# Designing an antibody Fv against a bacterial acyl-CoA thioesterase

The site on this bacterial acyl-CoA thioesterase posed a mixed chemical problem. It consisted largely of loops, where acidic side chains lay among prolines and other nonpolar residues, with arginines nearby. A binder had to cover the greasy patches without leaving buried charges or backbone groups short of partners.

Target sequence: MGFSREYFPAVEGDPPPLSTECERRVRFEEVDGLSMVWHGRYPSYLEDGRIRFGDVFGLTYHSFRENRTVAPVVQMHLDYKVPLRFDETMKIRTTLHWTDSAKLNFSYMIYNAKGAVAASGYTVQLLTEVDGTVLLVVPEWLQQFRNRWRTGEFVL

Starting Fv: VH: QVQLVQSGSEVKKPGASVKVSCKASGYKATDSAISWVRQAPGQGLEWMGWINYKTGKTKYGNNLQGRVTVTTDTSTATAYMEVRSLTSDDTAVYYCARLIYAGAGLSLDVWGQGTLVTVSS VL: DVVMTQSPLSLPVTLGQPASISCRSSQSVVDEFGNSNLNWFQQRPGQSPRRLIYKASKRSSGVPDRFSGSGSGTTFTLKISRVEAEDVGIYYCMQGDQGYLTFGQGTKVEIK

This is the structural model for those sequences.
Amino acid sequence: MGFSREYFPAVEGDPPPLSTECERRVRFEEVDGLSMVWHGRYPSYLEDGRIRFGDVFGLTYHSFRENRTVAPVVQMHLDYKVPLRFDETMKIRTTLHWTDSAKLNFSYMIYNAKGAVAASGYTVQLLTEVDGTVLLVVPEWLQQFRNRWRTGEFVL
Amino acid sequence: QVQLVQSGSEVKKPGASVKVSCKASGYKATDSAISWVRQAPGQGLEWMGWINYKTGKTKYGNNLQGRVTVTTDTSTATAYMEVRSLTSDDTAVYYCARLIYAGAGLSLDVWGQGTLVTVSS
Amino acid sequence: DVVMTQSPLSLPVTLGQPASISCRSSQSVVDEFGNSNLNWFQQRPGQSPRRLIYKASKRSSGVPDRFSGSGSGTTFTLKISRVEAEDVGIYYCMQGDQGYLTFGQGTKVEIK
Repeated sequence: MGFSREYFPAVEGDPPPLSTECERRVRFEEVDGLSMVWHGRYPSYLEDGRIRFGDVFGLTYHSFRENRTVAPVVQMHLDYKVPLRFDETMKIRTTLHWTDSAKLNFSYMIYNAKGAVAASGYTVQLLTEVDGTVLLVVPEWLQQFRNRWRTGEFVL
Repeated sequence: QVQLVQSGSEVKKPGASVKVSCKASGYKATDSAISWVRQAPGQGLEWMGWINYKTGKTKYGNNLQGRVTVTTDTSTATAYMEVRSLTSDDTAVYYCARLIYAGAGLSLDVWGQGTLVTVSS
Repeated sequence: DVVMTQSPLSLPVTLGQPASISCRSSQSVVDEFGNSNLNWFQQRPGQSPRRLIYKASKRSSGVPDRFSGSGSGTTFTLKISRVEAEDVGIYYCMQGDQGYLTFGQGTKVEIK
């Protein structure tokens, strides 16, 4: 319905952000006594969005494992707007934004069954080695993905 | 600095084809796309289509009836636009322009000098 | 197809005075973040177009600050605060959403 909050403003010349969508049904165990989703469940909905994104773009758990790269979430922000209710099917729109840094900047829009924005937010992931060493430079396998993105393969 | 240099003017007869070139310099062309825009004498700008240098992906305007083909040669950083089955209505200045993402959608930030194509019997 | 409609099509101006050109799109050109994909170009007599404004209100590098863009959604305005002789030419708005480019008809600016 309304506009997504612009958590990561675009710079002219950066490639357009990449988006995917998935659906998730609210389960009985996710709601409180008022049949509304408890606010602490929303991080798992963001994760579902990132998993779908990874499946579409080849940034899967297996890809990270094979390339010995870890991407811990180091920041998370959620804005709660309209409650999600038991047995509703939500739509999760997950968007990866370009940054020159060795980070993954994701934003999210969660829509309720009526198409209203139920929640929005962002995560920032750092790229690390398996031992936790923070990478200051994007590893080559992810640089290959970023090169495809920058040259317009996914959009242009 | 960033430049788009087009081939010279052409005079053609109806039914012929024309191919205009656009050479990019001063930037990495493979990170961008080239759009083609034409302007008939005394008329406005009409978008014809664009091509991504690296992938070869194209998109065309709806009103050209499939008569336009755009191509690239990445080794020379040159884009080409061909119009087939020319009529006098195709007399125009043909521009190439660099297509970039400008933060809310696509824009044309650098333009070539234009190529006059005259179609007369 | 998005249709871009400019008004006026011909704009006689007096040097040193302000000028204003309107552009209307047949549908919203707003992205998911609320930003409008609206561009303005200037074509001086005998020259190629050059971009003045992108993202509805952002000036391109080297464009004098007497040029400003405003508006959102479907209605947009280009203003010249004090017209100079070099501002004679044709001005076009354009949208580039979804990879499809559409220009307005153009507004010819002339000195009275």

All structures and outcomes described here were computed, and none was measured. Binder residues carry a VH or VL label, and unlabelled residues belong to the target. Numbering runs sequentially along each chain and follows no antibody scheme. Each round was compared with the current lead, initially the starting Fv.

Round 1. VH K54Y, VH Y101D and VL G34N ranked far worse and were dropped. In CDR-H3, VH Tyr101 had lain against Pro16 and Pro17 and shared a backbone hydrogen bond with Gly13. VH Lys54 had rested on Thr151, and VL Gly34 had grazed Phe3. The variant could not be placed reliably. Aspartate plausibly suited the prolines poorly, though any of the swaps could have been responsible.

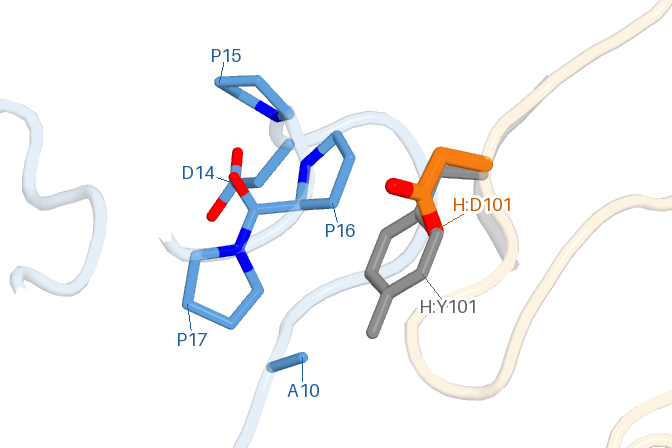
VH Y101D is overlaid on the earlier pose near Pro15, Pro16 and Pro17, with the old side chain gray, the new one orange and target residues blue. Each close-up shows one of several predicted models, with close polar atoms joined by dashes; the description keeps to bonds found in a majority of the models.

Round 2. VH T30V, VL D31T and VL F33M also ranked far worse, leaving the current lead in place. VH Thr30 and VL Asp31 had only brushed Thr151 and Phe3, respectively, whereas VL Phe33 in CDR-L1 had covered Ser4, Glu6 and His97. Losing that flat ring seemed the likeliest cause, but no dependable pose emerged to confirm it.

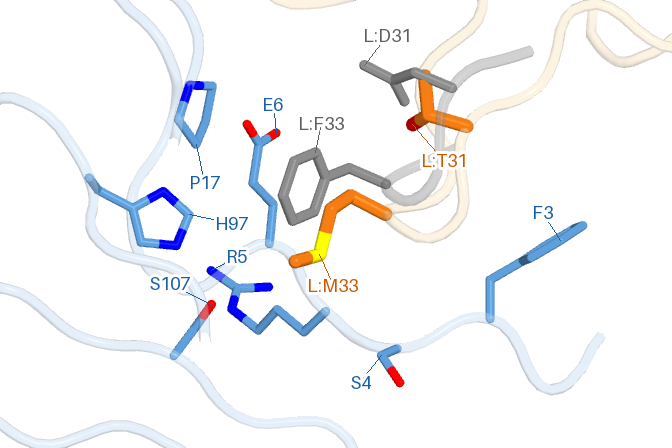
VL F33M and VL D31T are shown with Phe3, Ser4, Glu6 and His97.

Round 3. With VH K54T and VL V30L, the design ranked better and became the current lead. VH Thr54 in CDR-H2 met Thr151 as lysine had, and VL Leu30 kept valine's contact with Phe3. A less flexible threonine or a longer leucine may have fitted more comfortably, but the unchanged contacts did not explain the gain.

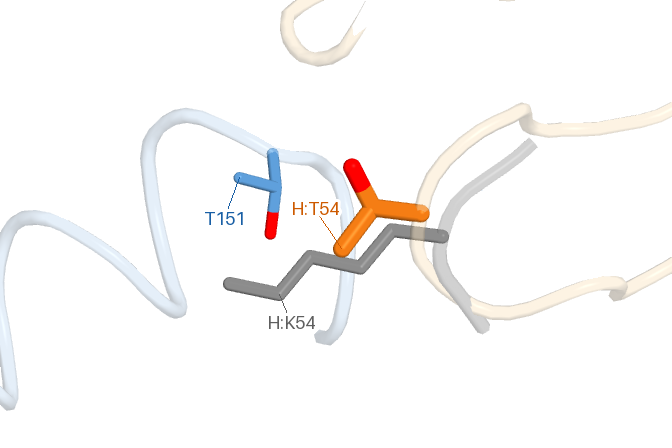
VH K54T is shown beside Thr151.

Round 4. VH N52L and VH Y101F ranked better, and both were carried forward. VH Leu52 in CDR-H2 traded asparagine's hydrogen bond to the Thr151 backbone for nonpolar contact with Leu156. VH Phe101 retained the Gly13 bond and its contacts with Pro15 and Pro16, left Pro17, and reached Gly152, Val155 and Leu156. Better hydrophobic coverage of the target's C-terminal tail probably helped, although neither swap was tested alone.

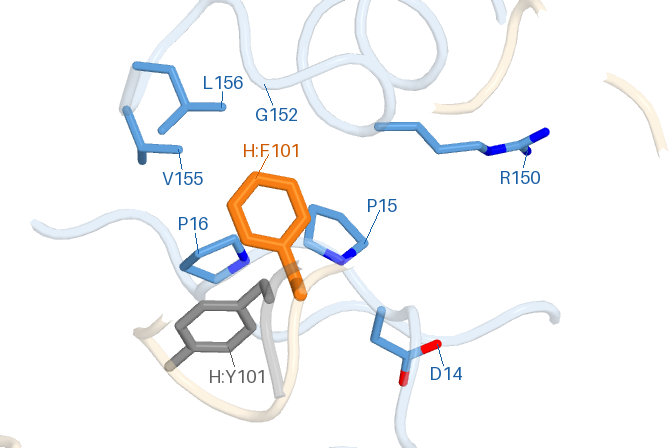
VH Y101F is shown among Pro15, Pro16, Gly152, Val155 and Leu156.

Round 5. Pairing VH A33G with VL N35A gave a design that ranked far worse and was discarded. VH position 33 had no lasting target contact before or after. VL Asn35 had hydrogen-bonded to Glu6, which alanine's methyl group could not do, and nearby VL Glu32 lost its backbone bond to Ser4. The missing amide may have unsettled CDR-L1, or glycine may have loosened CDR-H1.

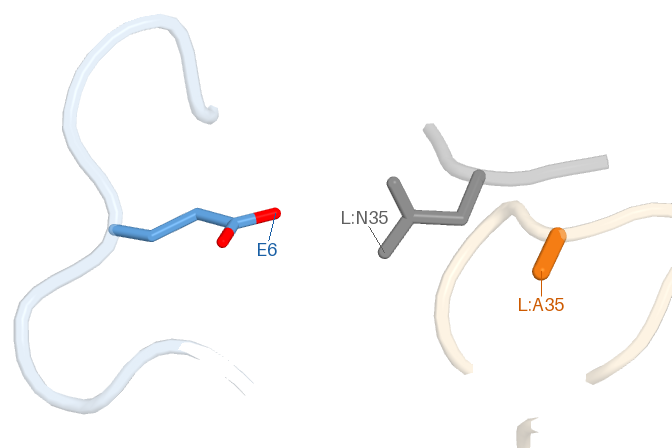
VL N35A is shown beside Glu6.

Round 6. VL F33L and VL Y54F ranked far worse, so neither was kept. VL Phe33 had spanned Ser4, Arg5, Glu6, Pro17 and His97, but leucine reached only Pro17. At VL framework position 54, phenylalanine still lay against Glu12. The shrunken footprint pointed toward the leucine, without excluding a role for the lost tyrosine hydroxyl.

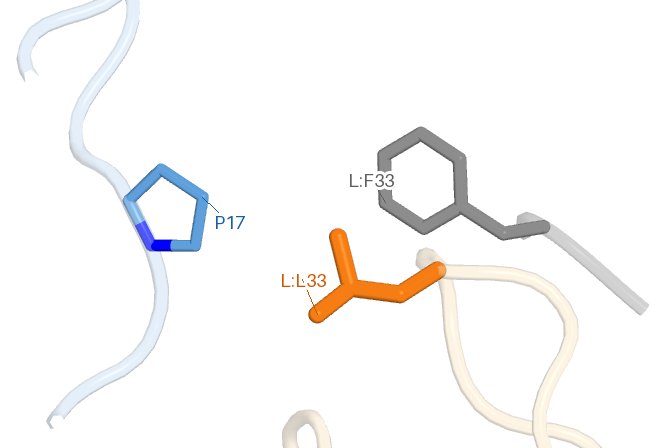
VL F33L is shown near Pro17, with the earlier binder overlaid on the new pose.

Round 7. The variant carrying VL L30I and VL G34Y ranked far worse and was set aside. VL Ile30 lost leucine's contact with Phe3, and VL Tyr34 merely skimmed Gly2, where glycine had skimmed Phe3. VL Glu32 also let go of Serine 4. Glycine permits turns that larger residues resist, so tyrosine may have distorted CDR-L1, though its effect was not separable from isoleucine's.

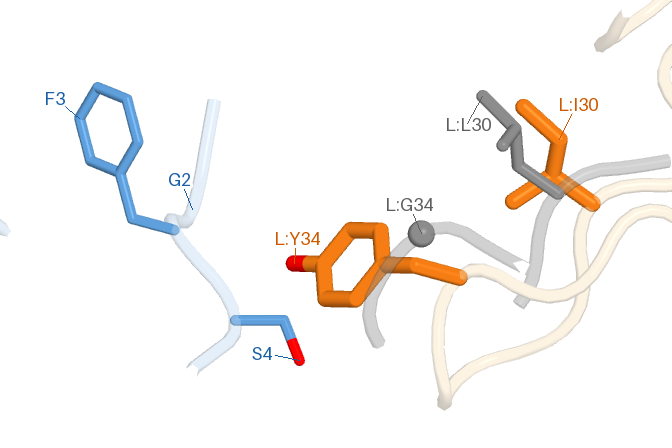
VL G34Y and VL L30I are shown with Gly2, Phe3 and Ser4.

Round 8. VL N37H and VL D97V ranked better and joined the current lead. Neither position, in CDR-L1 and CDR-L3 respectively, touched the target consistently before or after. Elsewhere, VH Ile100 gained contact with Gly13. An indirect effect on loop shape was possible, but the contacts left the reason open.

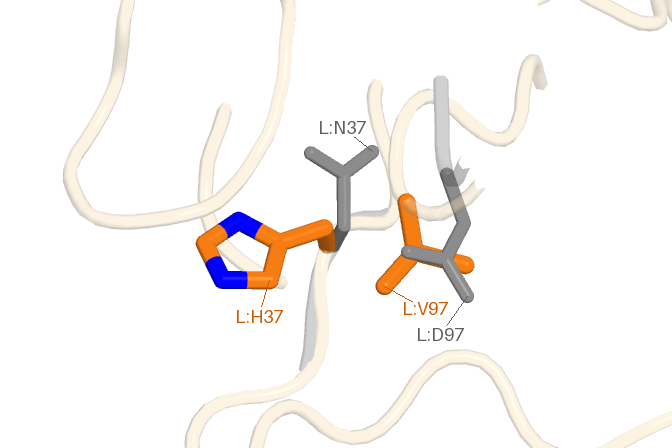
VL N37H and VL D97V are shown with no target residue close enough to draw.

Round 9. After VH I100L and VH G103R, the design ranked far worse, and the current lead stood. In CDR-H3, VH Ile100 had rested on Gly13, while VH Gly103 had lightly touched Ala10, Asp14, Pro15 and Pro16. There may have been too little room for arginine, but without a trustworthy model of the complex, neither swap could be singled out.

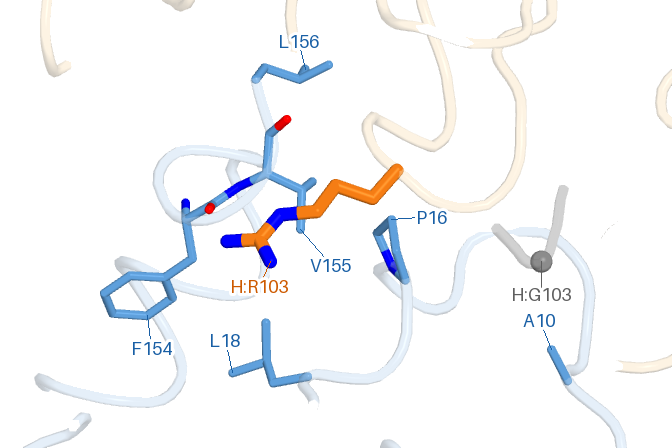
VH G103R is overlaid on the earlier pose near Ala10, Pro16, Leu18 and Phe154.

Round 10. VL L30N with VL E32K ranked far worse and went no further. VL Asn30 lost the Phe3 contact. VL Glu32 had formed hydrogen bonds with Ser4 and a salt bridge with Arg93, whereas lysine lay against Arg93 with a backbone hydrogen bond. Replacing an opposite charge with a like one probably contributed to the fall.

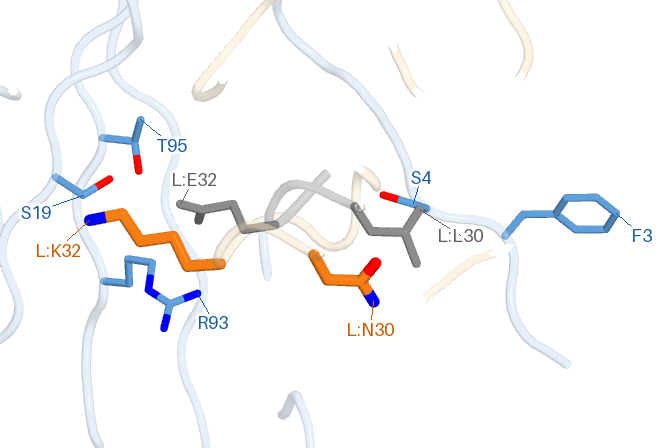
VL E32K and VL L30N are shown with Phe3, Ser4, Arg93 and Thr95.

Round 11. VH K57V and VL F33N ranked far worse and were rejected. VH Lys57 in CDR-H2 had leaned on Leu156 and hydrogen-bonded to its backbone, and VL Phe33 had covered Ser4, Glu6, Pro17 and His97. The new binding arrangement was uncertain. Valine's side chain cannot donate a hydrogen bond and asparagine offers little nonpolar surface, so both swaps could have hurt.

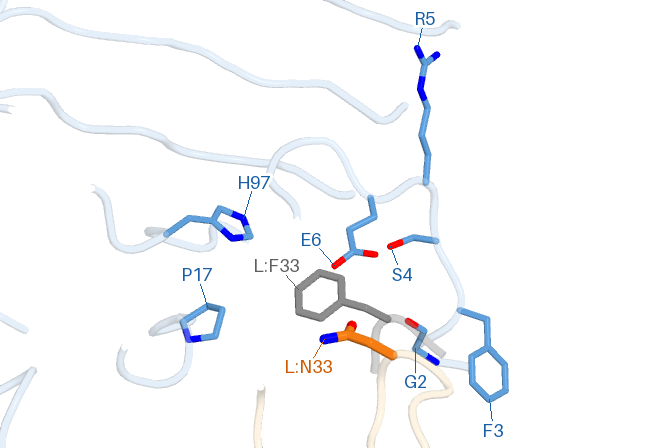
VL F33N is shown with Ser4, Glu6, Pro17 and His97.

Round 12. Together, VH F101L, VL L30F and VL F33L ranked far worse, and none was retained. VH Phe101 had bridged Pro15 and Pro16 to the target's tail, VL Leu30 had met Phe3, and VL Phe33 had held its patch around Pro17 and His97. No convincing pose was found. Removing both broadly contacting rings was a plausible cause, as was the added bulk at VL position 30.

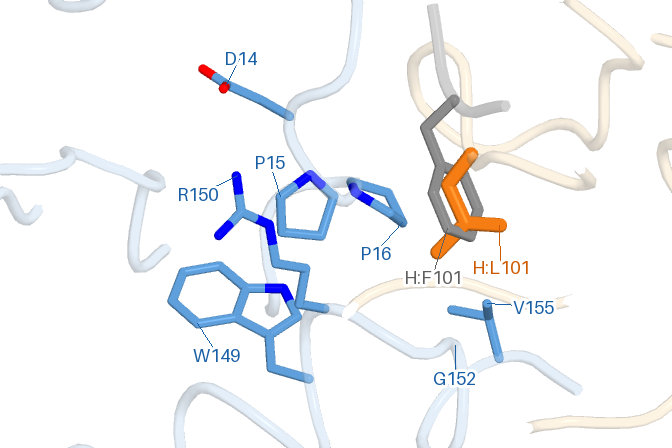
VH F101L is shown among Pro15, Pro16, Gly152 and Val155.

Round 13. VH A102V, VH L106R and VL L30V ranked better, and all passed into the current lead. In CDR-H3, VH Val102 settled against Glu12, which alanine had scarcely reached. VH Arg106 only grazed Val155 and Leu156, giving up leucine's closer contact with Leu156, and VL Val30 had no steady hold on Phe3. Meanwhile, VH Leu52 gained Gly152 and Val155. The new packing may have outweighed the losses, but the credit belonged to the set.

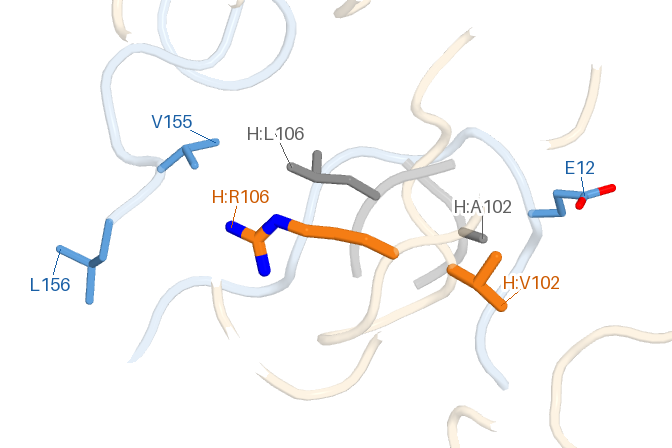
VH A102V and VH L106R are shown with Glu12, Val155 and Leu156.

Round 14. VH I100Y plus VL Y54F ranked far worse and was not adopted. VH Tyr100 still touched Glu12 and Gly13, and VL Phe54 still touched Glu12, so the contacts offered no explanation. VL Y54F had also featured in round 6, hinting that the hydroxyl mattered, although it was never removed alone.

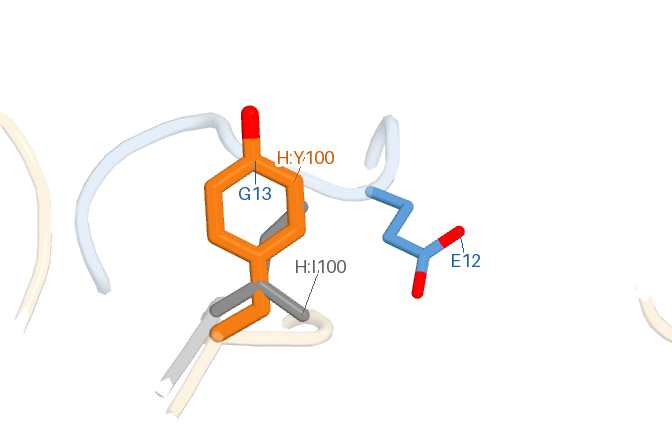
VH I100Y is shown beside Glu12 and Gly13.

Round 15. With VH T54K and VH F101Y, the design ranked about the same, and the current lead was kept. Both swaps restored starting residues. VH Lys54 still met Thr151, while VH Tyr101 preserved the Gly13 bond and the Pro16 contact but lost Val155. Unless opposing effects cancelled, either residue was acceptable at each position in this background.

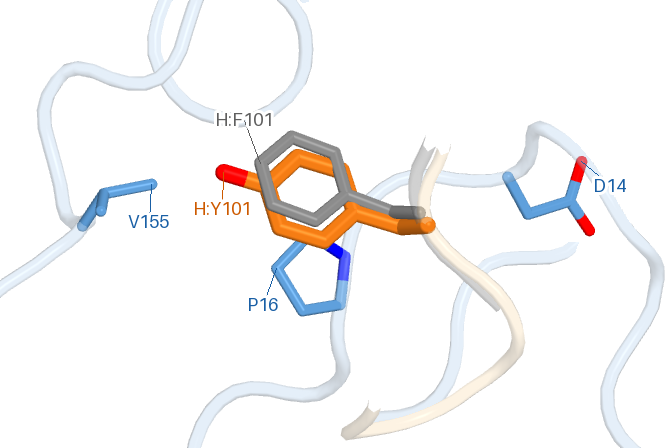
VH F101Y is shown with Asp14, Pro16 and Val155.

The best design overall came from round 13. It ranked far better than the start, and its interface was predicted with confidence. It carried VH N52L, K54T, Y101F, A102V and L106R, together with VL N37H and D97V, while VL position 30 had returned to valine.

Final Fv: VH: QVQLVQSGSEVKKPGASVKVSCKASGYKATDSAISWVRQAPGQGLEWMGWILYTTGKTKYGNNLQGRVTVTTDTSTATAYMEVRSLTSDDTAVYYCARLIFVGAGRSLDVWGQGTLVTVSS VL: DVVMTQSPLSLPVTLGQPASISCRSSQSVVDEFGNSHLNWFQQRPGQSPRRLIYKASKRSSGVPDRFSGSGSGTTFTLKISRVEAEDVGIYYCMQGVQGYLTFGQGTKVEIK

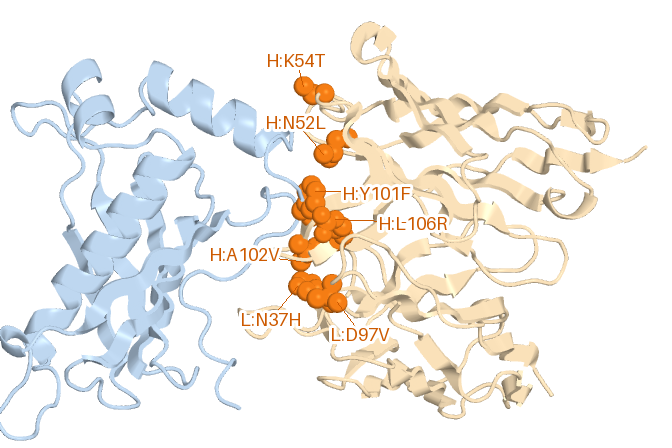
The final complex is shown with the target pale blue, the binder pale orange and side chains that differ from the start as orange spheres.

The predictions favored an interface built around two aromatic residues. One was phenylalanine or tyrosine at VH position 101, lying on Pro16 with its backbone bonded to Gly13, and the other was VL Phe33, against Pro17, Thr95 and His97. Aliphatic side chains filled in around them, with VH Leu52 at Gly152 and Val155, and VH Ile100 and VH Val102 joining VL Tyr54 at Glu12.

The favored polar groups had matching partners. Salt bridges joined VL Glu32 to Arg93, VL Arg51 to Glu12 and VH Asp31 to Arg150, while VL Asn35 hydrogen-bonded to Glu6 and VH Lys57 to the tail's backbone. The predictions disfavored designs that lost either central ring, reversed the charge at VL position 32, removed hydrogen-bonding groups from VL Asn35, VL Tyr54 or VH Lys57, replaced VH Ile100, or enlarged VL Gly34 or VH Gly103. Because swaps always came in groups, each of these preferences remained an inference.